The target is a DNA-binding ferritin-like protein of the Dps family, from Bacilli, possibly a single domain of it: MENKRSLLDCMLGLEEKKVWKAMEARAKELPESYYEDYKALQKYLWISGTGEWEQSKLIFNGLLDLLEELAAEGRQLTDVTGPDVAAFCDELAENKDWRDKYRQKLNKSVKLEEI

The starting design is a 66-residue minibinder: NNMTKEERDILWKLLFMILQSLQKLMASIRRNGIDDPEIIDSVVDSMMSTTDQMAAIDKADDEEDQ

Structure prediction before any mutation:
Amino acid sequence: MENKRSLLDCMLGLEEKKVWKAMEARAKELPESYYEDYKALQKYLWISGTGEWEQSKLIFNGLLDLLEELAAEGRQLTDVTGPDVAAFCDELAENKDWRDKYRQKLNKSVKLEEI
Amino acid sequence: NNMTKEERDILWKLLFMILQSLQKLMASIRRNGIDDPEIIDSVVDSMMSTTDQMAAIDKADDEEDQ
Repeated sequence: MENKRSLLDCMLGLEEKKVWKAMEARAKELPESYYEDYKALQKYLWISGTGEWEQSKLIFNGLLDLLEELAAEGRQLTDVTGPDVAAFCDELAENKDWRDKYRQKLNKSVKLEEI
Repeated sequence: NNMTKEERDILWKLLFMILQSLQKLMASIRRNGIDDPEIIDSVVDSMMSTTDQMAAIDKADDEEDQ
């Protein structure tokens, strides 16, 4: 009975839960205003995202890296993003899109033949 | 009500699958140019409720580990 817990973990593949909890734990260690910023940006990024978990992991960990650095330097988020925080988030998400990476590879390959 | 760790893990996974499905729905709404505030707000509210419940499970897990 108790051993079914470990089997259930393997069957469910709960690596996503482990990663999620780690990201939330990092966020909760931020000073209150930075944590509030993280949650606001996270909400926007959930709404504007593609539903691809690997992309979400990269974006959220990158955002946590940034906020941790800003907190250590005593800088505000808007010092980096400017007044349009949503535009900053859009650029962050765009750079993590796996399709854009392969689209750029194609375009580069075709242009190289012109040389 | 006290859920076992197994029950919390199953629920967390179901919530995670719901969240991903809601994201794909929002992406489809954007791609199709649907600008209906009632639909968008409903999907956003569902996403936020889902993440709140996942966070509550995370908190319950932490309390059990103490």

The site runs from the target's basic Lys17 and Lys21, past the aromatic Trp20, Trp46 and Trp53, to Ile47 and the exposed backbone of the Gly49–Glu52 loop. The binder lays two helices across it. All structures and outcomes here are computed predictions, not measurements. Each step makes replacements in the template, meaning the best design so far.

Step 1 combines E6Y, Q23D, M48F and D62V. The binder's Glu6 rests against target Arg5, Gln23 hydrogen-bonds to the backbone of target Trp46, Met48 touches target Lys43, and Asp62 pairs with target Lys21. The variant's predicted grip loosens, so the template stays. Asp23 bonds to target Gly51 but leaves Trp46, Phe48 keeps the Lys43 contact, and Tyr6 and Val62 find no lasting partner. Losing both tryptophan packing and a salt bridge may explain the result.

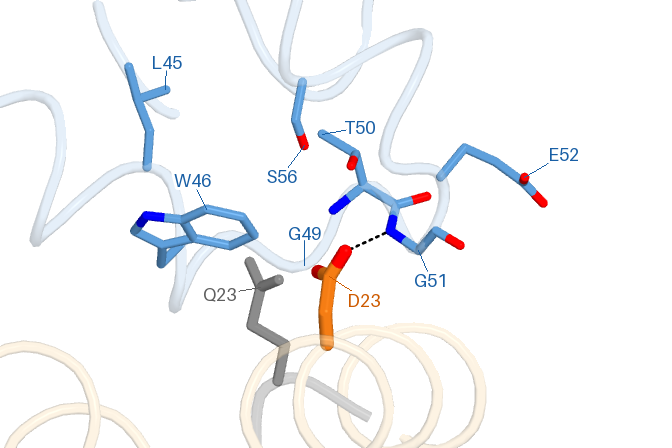
Q23D near target Trp46 and Gly51, with the old side chain gray, the new one orange and target residues blue. These views use one predicted model apiece and draw its polar contacts as dashes; the text follows the consensus of the predictions, so the two can differ.

Step 2 makes E6V alone, changing the glutamate beside target Arg5. If we introduce it, we expect steady binding, and the template is unchanged. Val6 holds no consistent contact, which suggests that the glutamate contributes little.

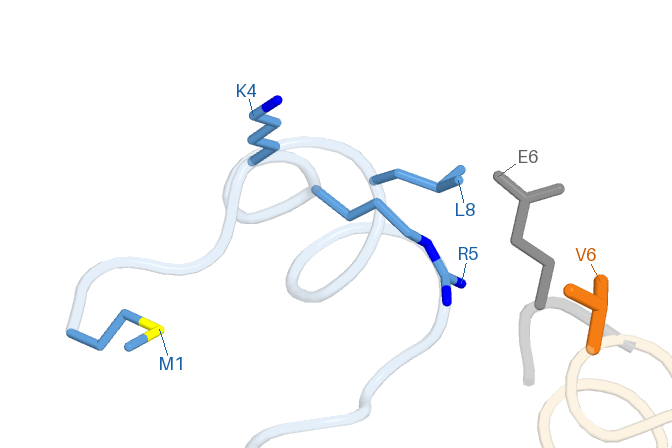
E6V with target Lys4, Arg5 and Leu8.

Step 3 makes Q23M, replacing the glutamine that lies against target Trp46 and Gly51 and bonds to the Trp46 backbone. For this variant, predicted binding improves, and it becomes the template. Met23 gives up the hydrogen bond but reaches target Glu52 and Trp53 as well, while the binder's Met26 and Ile40 settle against target Ile47. A flexible, nonpolar chain probably fills the space between the tryptophans better than an amide does.

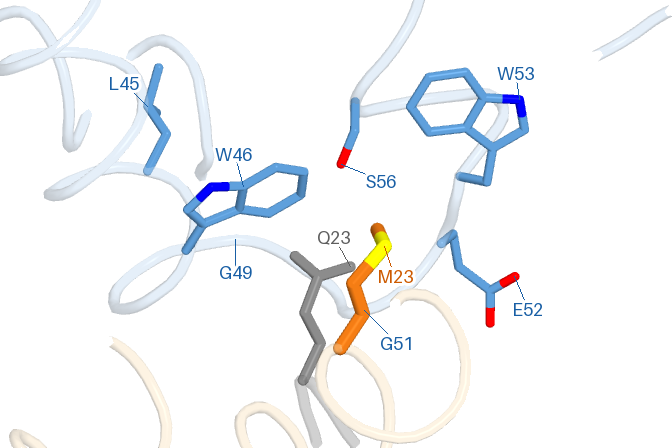
Q23M among target Trp46, Gly51, Glu52 and Trp53.

Step 4 pairs R8M with W12M. The binder's Arg8 has no regular partner, whereas Trp12 lies across target Glu16, Lys17 and Trp20. The modelled grip loosens sharply, and the pair is discarded. The variant cannot be placed reliably on the target. Loss of the broad indole ring is the likelier cause, though neither change is tried alone.

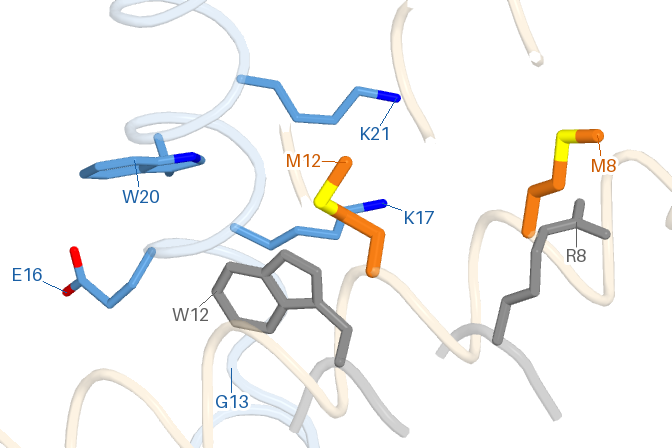
W12M and R8M with target Glu16, Lys17 and Trp20.

Step 5 brings K13R, R30Y, V44I and D61A. On the first helix, Lys13 touches target Gly13, and Arg30 bonds to the backbone of target Ser48 and Gly49. On the second, Val44 meets target Lys43 and Ile47, and Asp61 pairs with target Lys17. With these replacements we expect much looser binding, and none is kept. No dependable arrangement emerges, so any explanation is tentative, but tyrosine cannot copy arginine's hydrogen bonding and alanine cannot form a salt bridge.

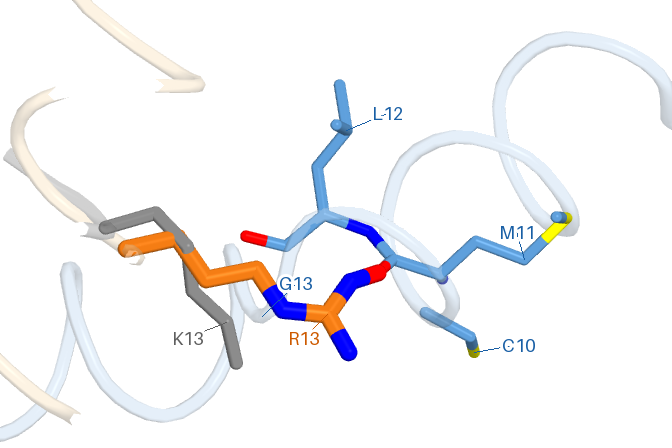
K13R beside target Met11, Leu12 and Gly13.

Step 6 makes L19A and K24T. The binder's Leu19 sits on target Trp46, while Lys24 bonds to the backbone of target Gly51 and pairs with Glu52. Predicted binding deteriorates, and the template stands. Ala19 still touches the tryptophan and Thr24 keeps the backbone bond, but the salt bridge disappears and the second helix's contacts rearrange. The smaller nonpolar surface, the missing charge or both may be responsible.

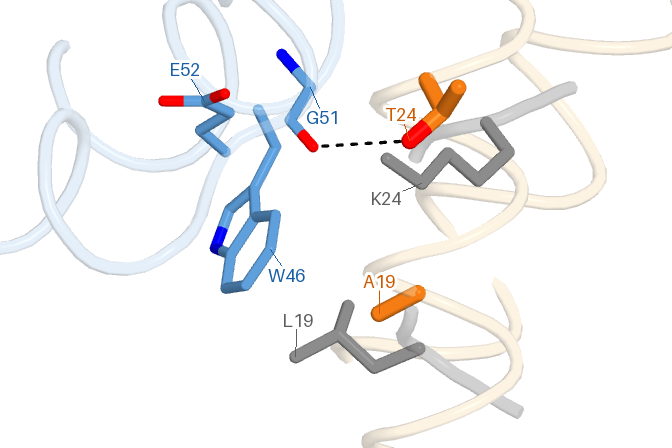
K24T and L19A with target Trp46, Gly51 and Glu52.

Step 7 makes D58S, where the template's aspartate leans on target Lys21. The computed grip neither tightens nor loosens, so the replacement is not adopted. Ser58 keeps the contact, and the binder's Asp61 gains a salt bridge to Lys21. A neighbouring acid can apparently supply the charge.

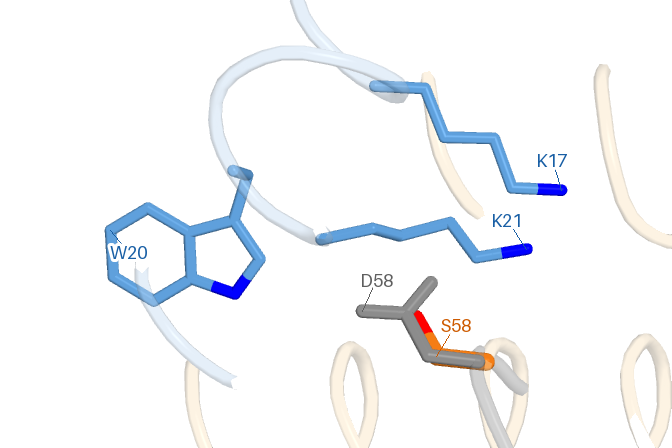
D58S near target Lys17, Trp20 and Lys21.

Step 8 combines E6K and D58H. The binder's Glu6 now has no stable contact, and Asp58 lies against target Lys21. If we introduce both, the prediction is steady binding, and the template remains. Lys6 is also unengaged, while His58 touches target Lys17 as well as Lys21. Both positions seem to tolerate a change of charge.

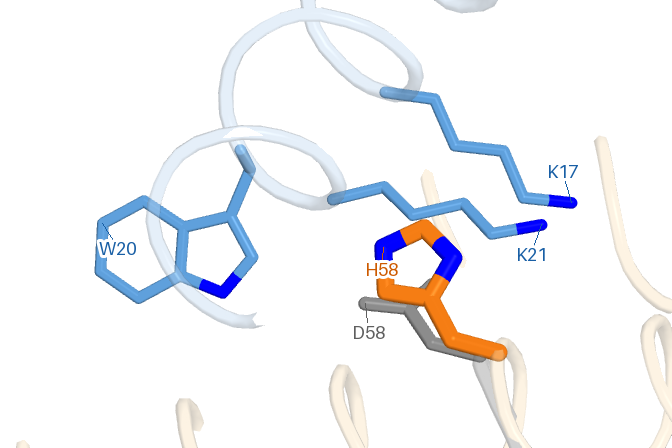
D58H near target Lys17, Trp20 and Lys21.

Step 9 makes R8Y, F16M, K24R and M48N. The binder's Arg8 is free, Phe16 contacts target Glu16 and Trp53, Lys24 engages target Gly51 and Glu52, and Met48 touches target Lys43. For this variant, modelled binding deteriorates greatly, and it is set aside. The binder shifts, drawing Met23 away from target Glu52 and Trp53. Met16 keeps only Trp53 and Asn48 stays by Lys43, while Arg24 merely grazes the loop and Tyr8 brushes target Lys17. Weakened packing around Trp53 is a plausible cause.

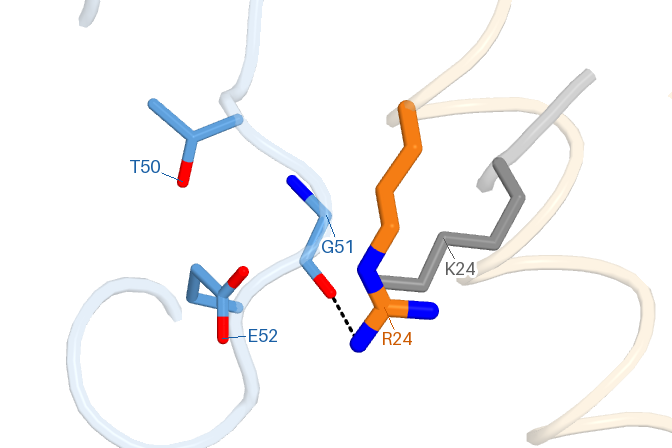
K24R beside target Thr50, Gly51 and Glu52.

Step 10 introduces D9N, Q20E, T50I and D58S. The binder's Asp9 pairs with target Lys17, Gln20 skims target Trp53, Thr50 has no persistent contact, and Asp58 rests on target Lys21. The predicted grip tightens, and all four pass into the template. Asn9 hydrogen-bonds to Lys17 and packs against target Leu14, while Glu20, Ile50 and Ser58 behave much like their predecessors. The binder's Asp45 and Asp61 gain salt bridges to target Lys43 and Lys21, although Lys24 loses its bond to the loop. D58S alone made little difference, so the gain probably involves the other changes, whose shares are unknown.

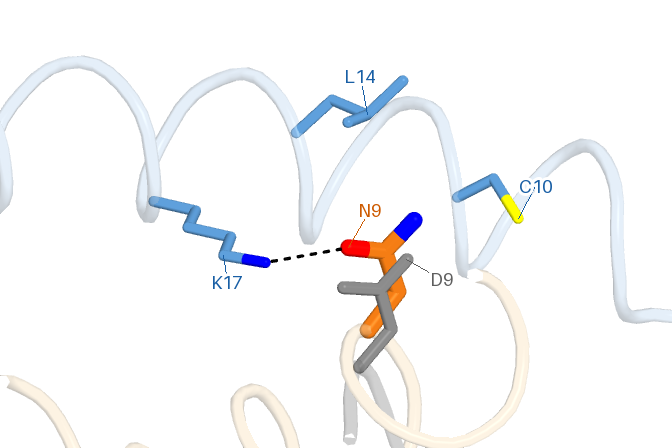
D9N with target Cys10, Leu14 and Lys17.

Step 11 makes K13R, L14T, E20Q and S58D. The binder's Lys13 and Glu20 lightly touch target Leu12 and Trp53 respectively, Leu14 has no regular partner, and Ser58 meets target Lys21. With this set we expect looser binding, and the template is retained. Arg13 bonds to the Leu12 backbone, Gln20 packs on Trp53 and Asp58 stays by Lys21, but the binder's Asp61 loses its bridge to that lysine. These contacts do not clearly explain the decline. Thr14 remains off the target, though threonine suits a helix less well than leucine.

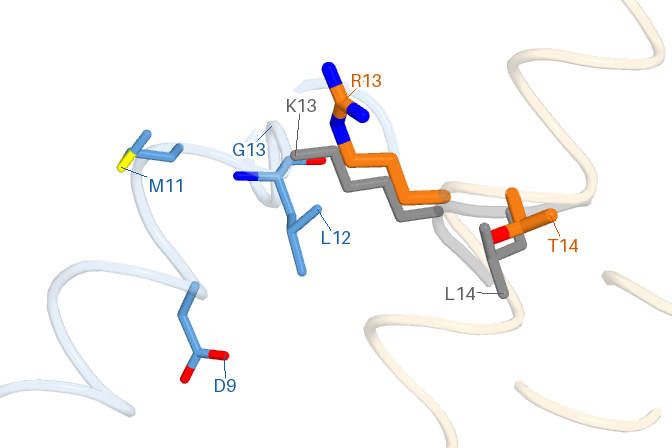
K13R and L14T near target Met11, Leu12 and Gly13.

Step 12 makes E6L, at a glutamate with no lasting target contact. For this variant, binding is predicted to persist unchanged, and the template stays. Leu6 only brushes target Leu12, presumably burying too little surface to matter.

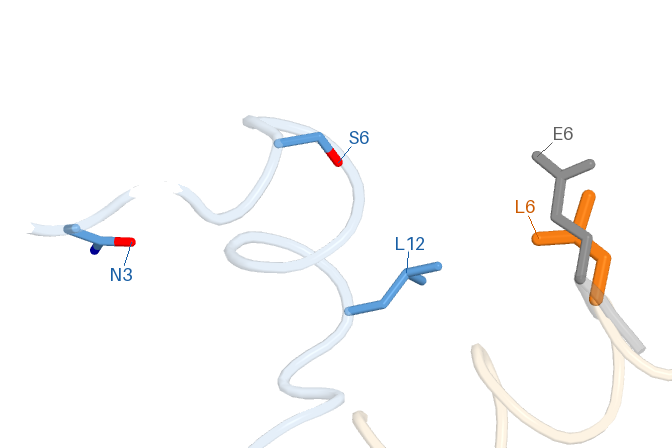
E6L with target Asn3, Ser6 and Leu12.

Step 13 combines W12K, R30S, D45Y and T51V. The binder's Trp12 covers target Glu16, Lys17 and Trp20, and Arg30 bonds to the backbone of target Ile47 and Gly49. Its Asp45 pairs with target Lys43, and Thr51 touches target Trp20. The computed grip loosens drastically, and the variant is dropped. Its position on the target is uncertain. Positions 12 and 30 also changed in earlier variants that could not be placed, which casts suspicion on both without isolating either.

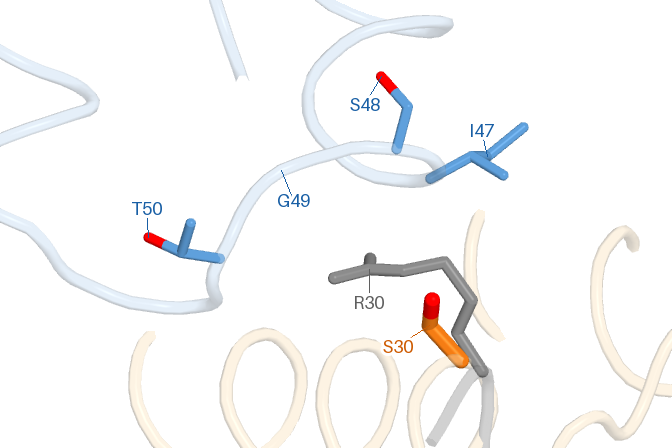
R30S near target Ile47, Ser48 and Gly49, with the variant overlaid on the template's pose.

Step 14 pairs K13Y with M23K. The binder's Lys13 just reaches target Leu12, and Met23 lies among target Trp46, Gly51, Glu52 and Trp53. If we introduce both, we expect tighter binding, and this variant becomes the template. Tyr13 spreads over target Met11, Leu12 and Gly13. Lys23 keeps the Trp46 packing and hydrogen-bonds to target Ser56 and the Gly51 backbone, while the binder's Met48 also meets Trp46. Lysine's hydrocarbon stem may stand in for methionine while its amino group satisfies nearby oxygens, but the tyrosine could equally account for the gain.

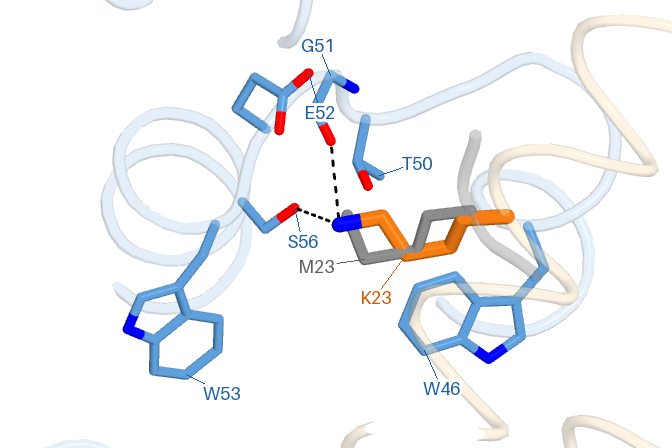
M23K among target Trp46, Gly51, Trp53 and Ser56.

Step 15 makes R30K and I40L. The binder's Arg30 bonds to the backbone of target Ile47 and touches Ser48, while Ile40 packs against Ile47. Modelled binding persists unchanged, so neither is carried forward. Lys30 bonds to the backbone of both target residues, and Leu40 loses contact. Another long, positive side chain can apparently serve at this helix end, where backbone carbonyls are exposed.

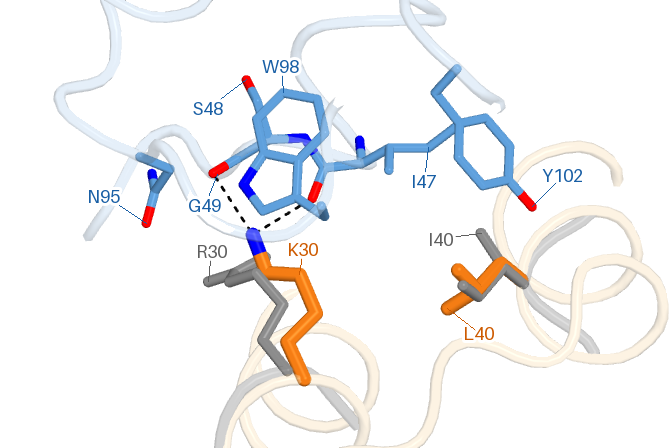
R30K and I40L near target Ile47, Ser48 and Gly49, with the template overlaid on the variant's pose.

Step 16 makes M26A and R30N. The binder's Met26 covers target Ile47, and Arg30 engages that residue's backbone and Ser48. The predicted grip loosens severely, and the template holds. Ala26 makes only glancing contact with target Trp46 and Ile47, and the binder's Asp45 and Asp52 lose their bridges to target Lys43 and Lys39. Asn30 still bonds to the backbone, so the loss more likely reflects missing bulk at position 26 or missing charge and length at 30.

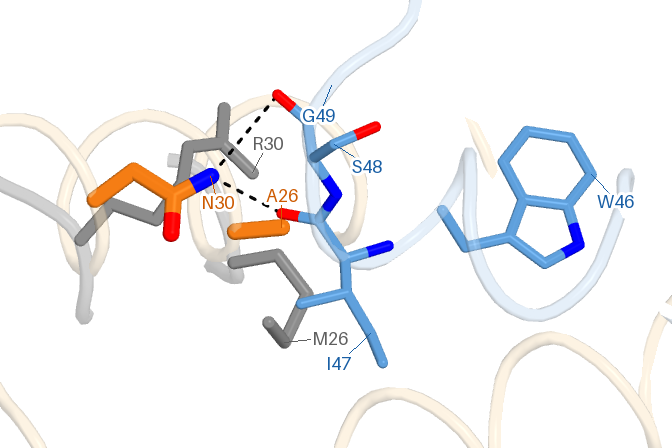
R30N and M26A with target Trp46, Ile47 and Ser48.

Step 17 combines V44T, M48I, S58V and D61G. The binder's Val44 and Met48 together cover target Lys43, Trp46 and Ile47. Its Ser58 touches target Lys21 and bonds to Glu24, and Asp61 pairs with target Lys17 and Lys21. With these changes we expect far looser binding, and they are rejected. No trustworthy complex is predicted. Added polarity in a nonpolar patch, lost salt bridges and a helix-weakening glycine could each contribute.

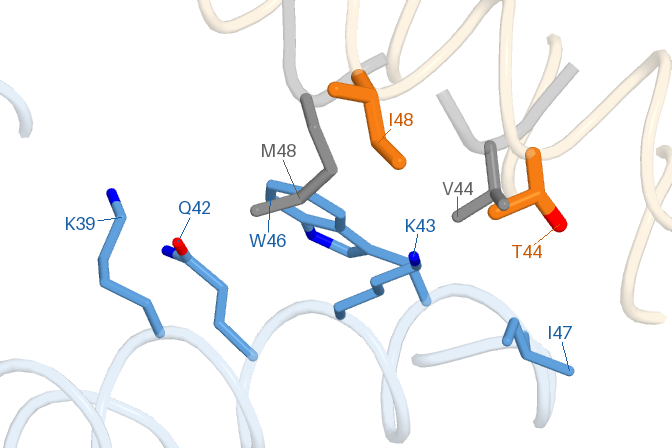
M48I and V44T near target Lys43, Trp46 and Ile47.

The best design is the template from step 14, which carries D9N, K13Y, Q20E, Q23K, T50I and D58S. It has a confidently modelled interface and is predicted to bind far better than the start: NNMTKEERNILWYLLFMILESLKKLMASIRRNGIDDPEIIDSVVDSMMSITDQMAAISKADDEEDQ

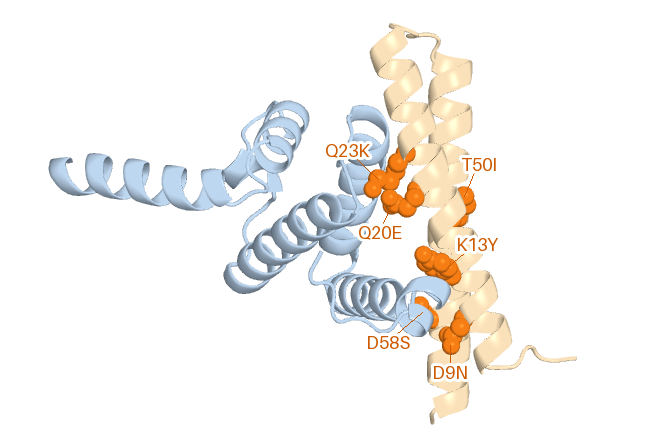
The final complex, with the target pale blue, the binder pale orange and side chains that differ from the start as orange spheres.

The predictions favor a binder that covers this target's exposed tryptophans and Ile47. The binder's Trp12 and Phe16 supply aromatic surface against target Trp20 and Trp53, while Leu19, Met26, Val44, Met47 and Met48 cover the Trp46–Ile47 patch. The clearest single lesson is at binder position 23, which favors a long, flexible chain that packs on target Trp46: methionine, or lysine when accompanied by Tyr13.

Around this core, the predictions favor arginine or lysine at binder position 30, facing the target's backbone, and acids at 45, 52, 61 and 62, facing its lysines. Asn9 and Tyr13 add packing near target Met11–Leu14, though each arrives with other changes. Binder position 6 is permissive, and 58 accepts aspartate, serine or histidine. The changes to avoid, judging from combined replacements, are giving up the rings at 12 and 16, shortening 19, 23, 26 or 30, and removing the acid at 61.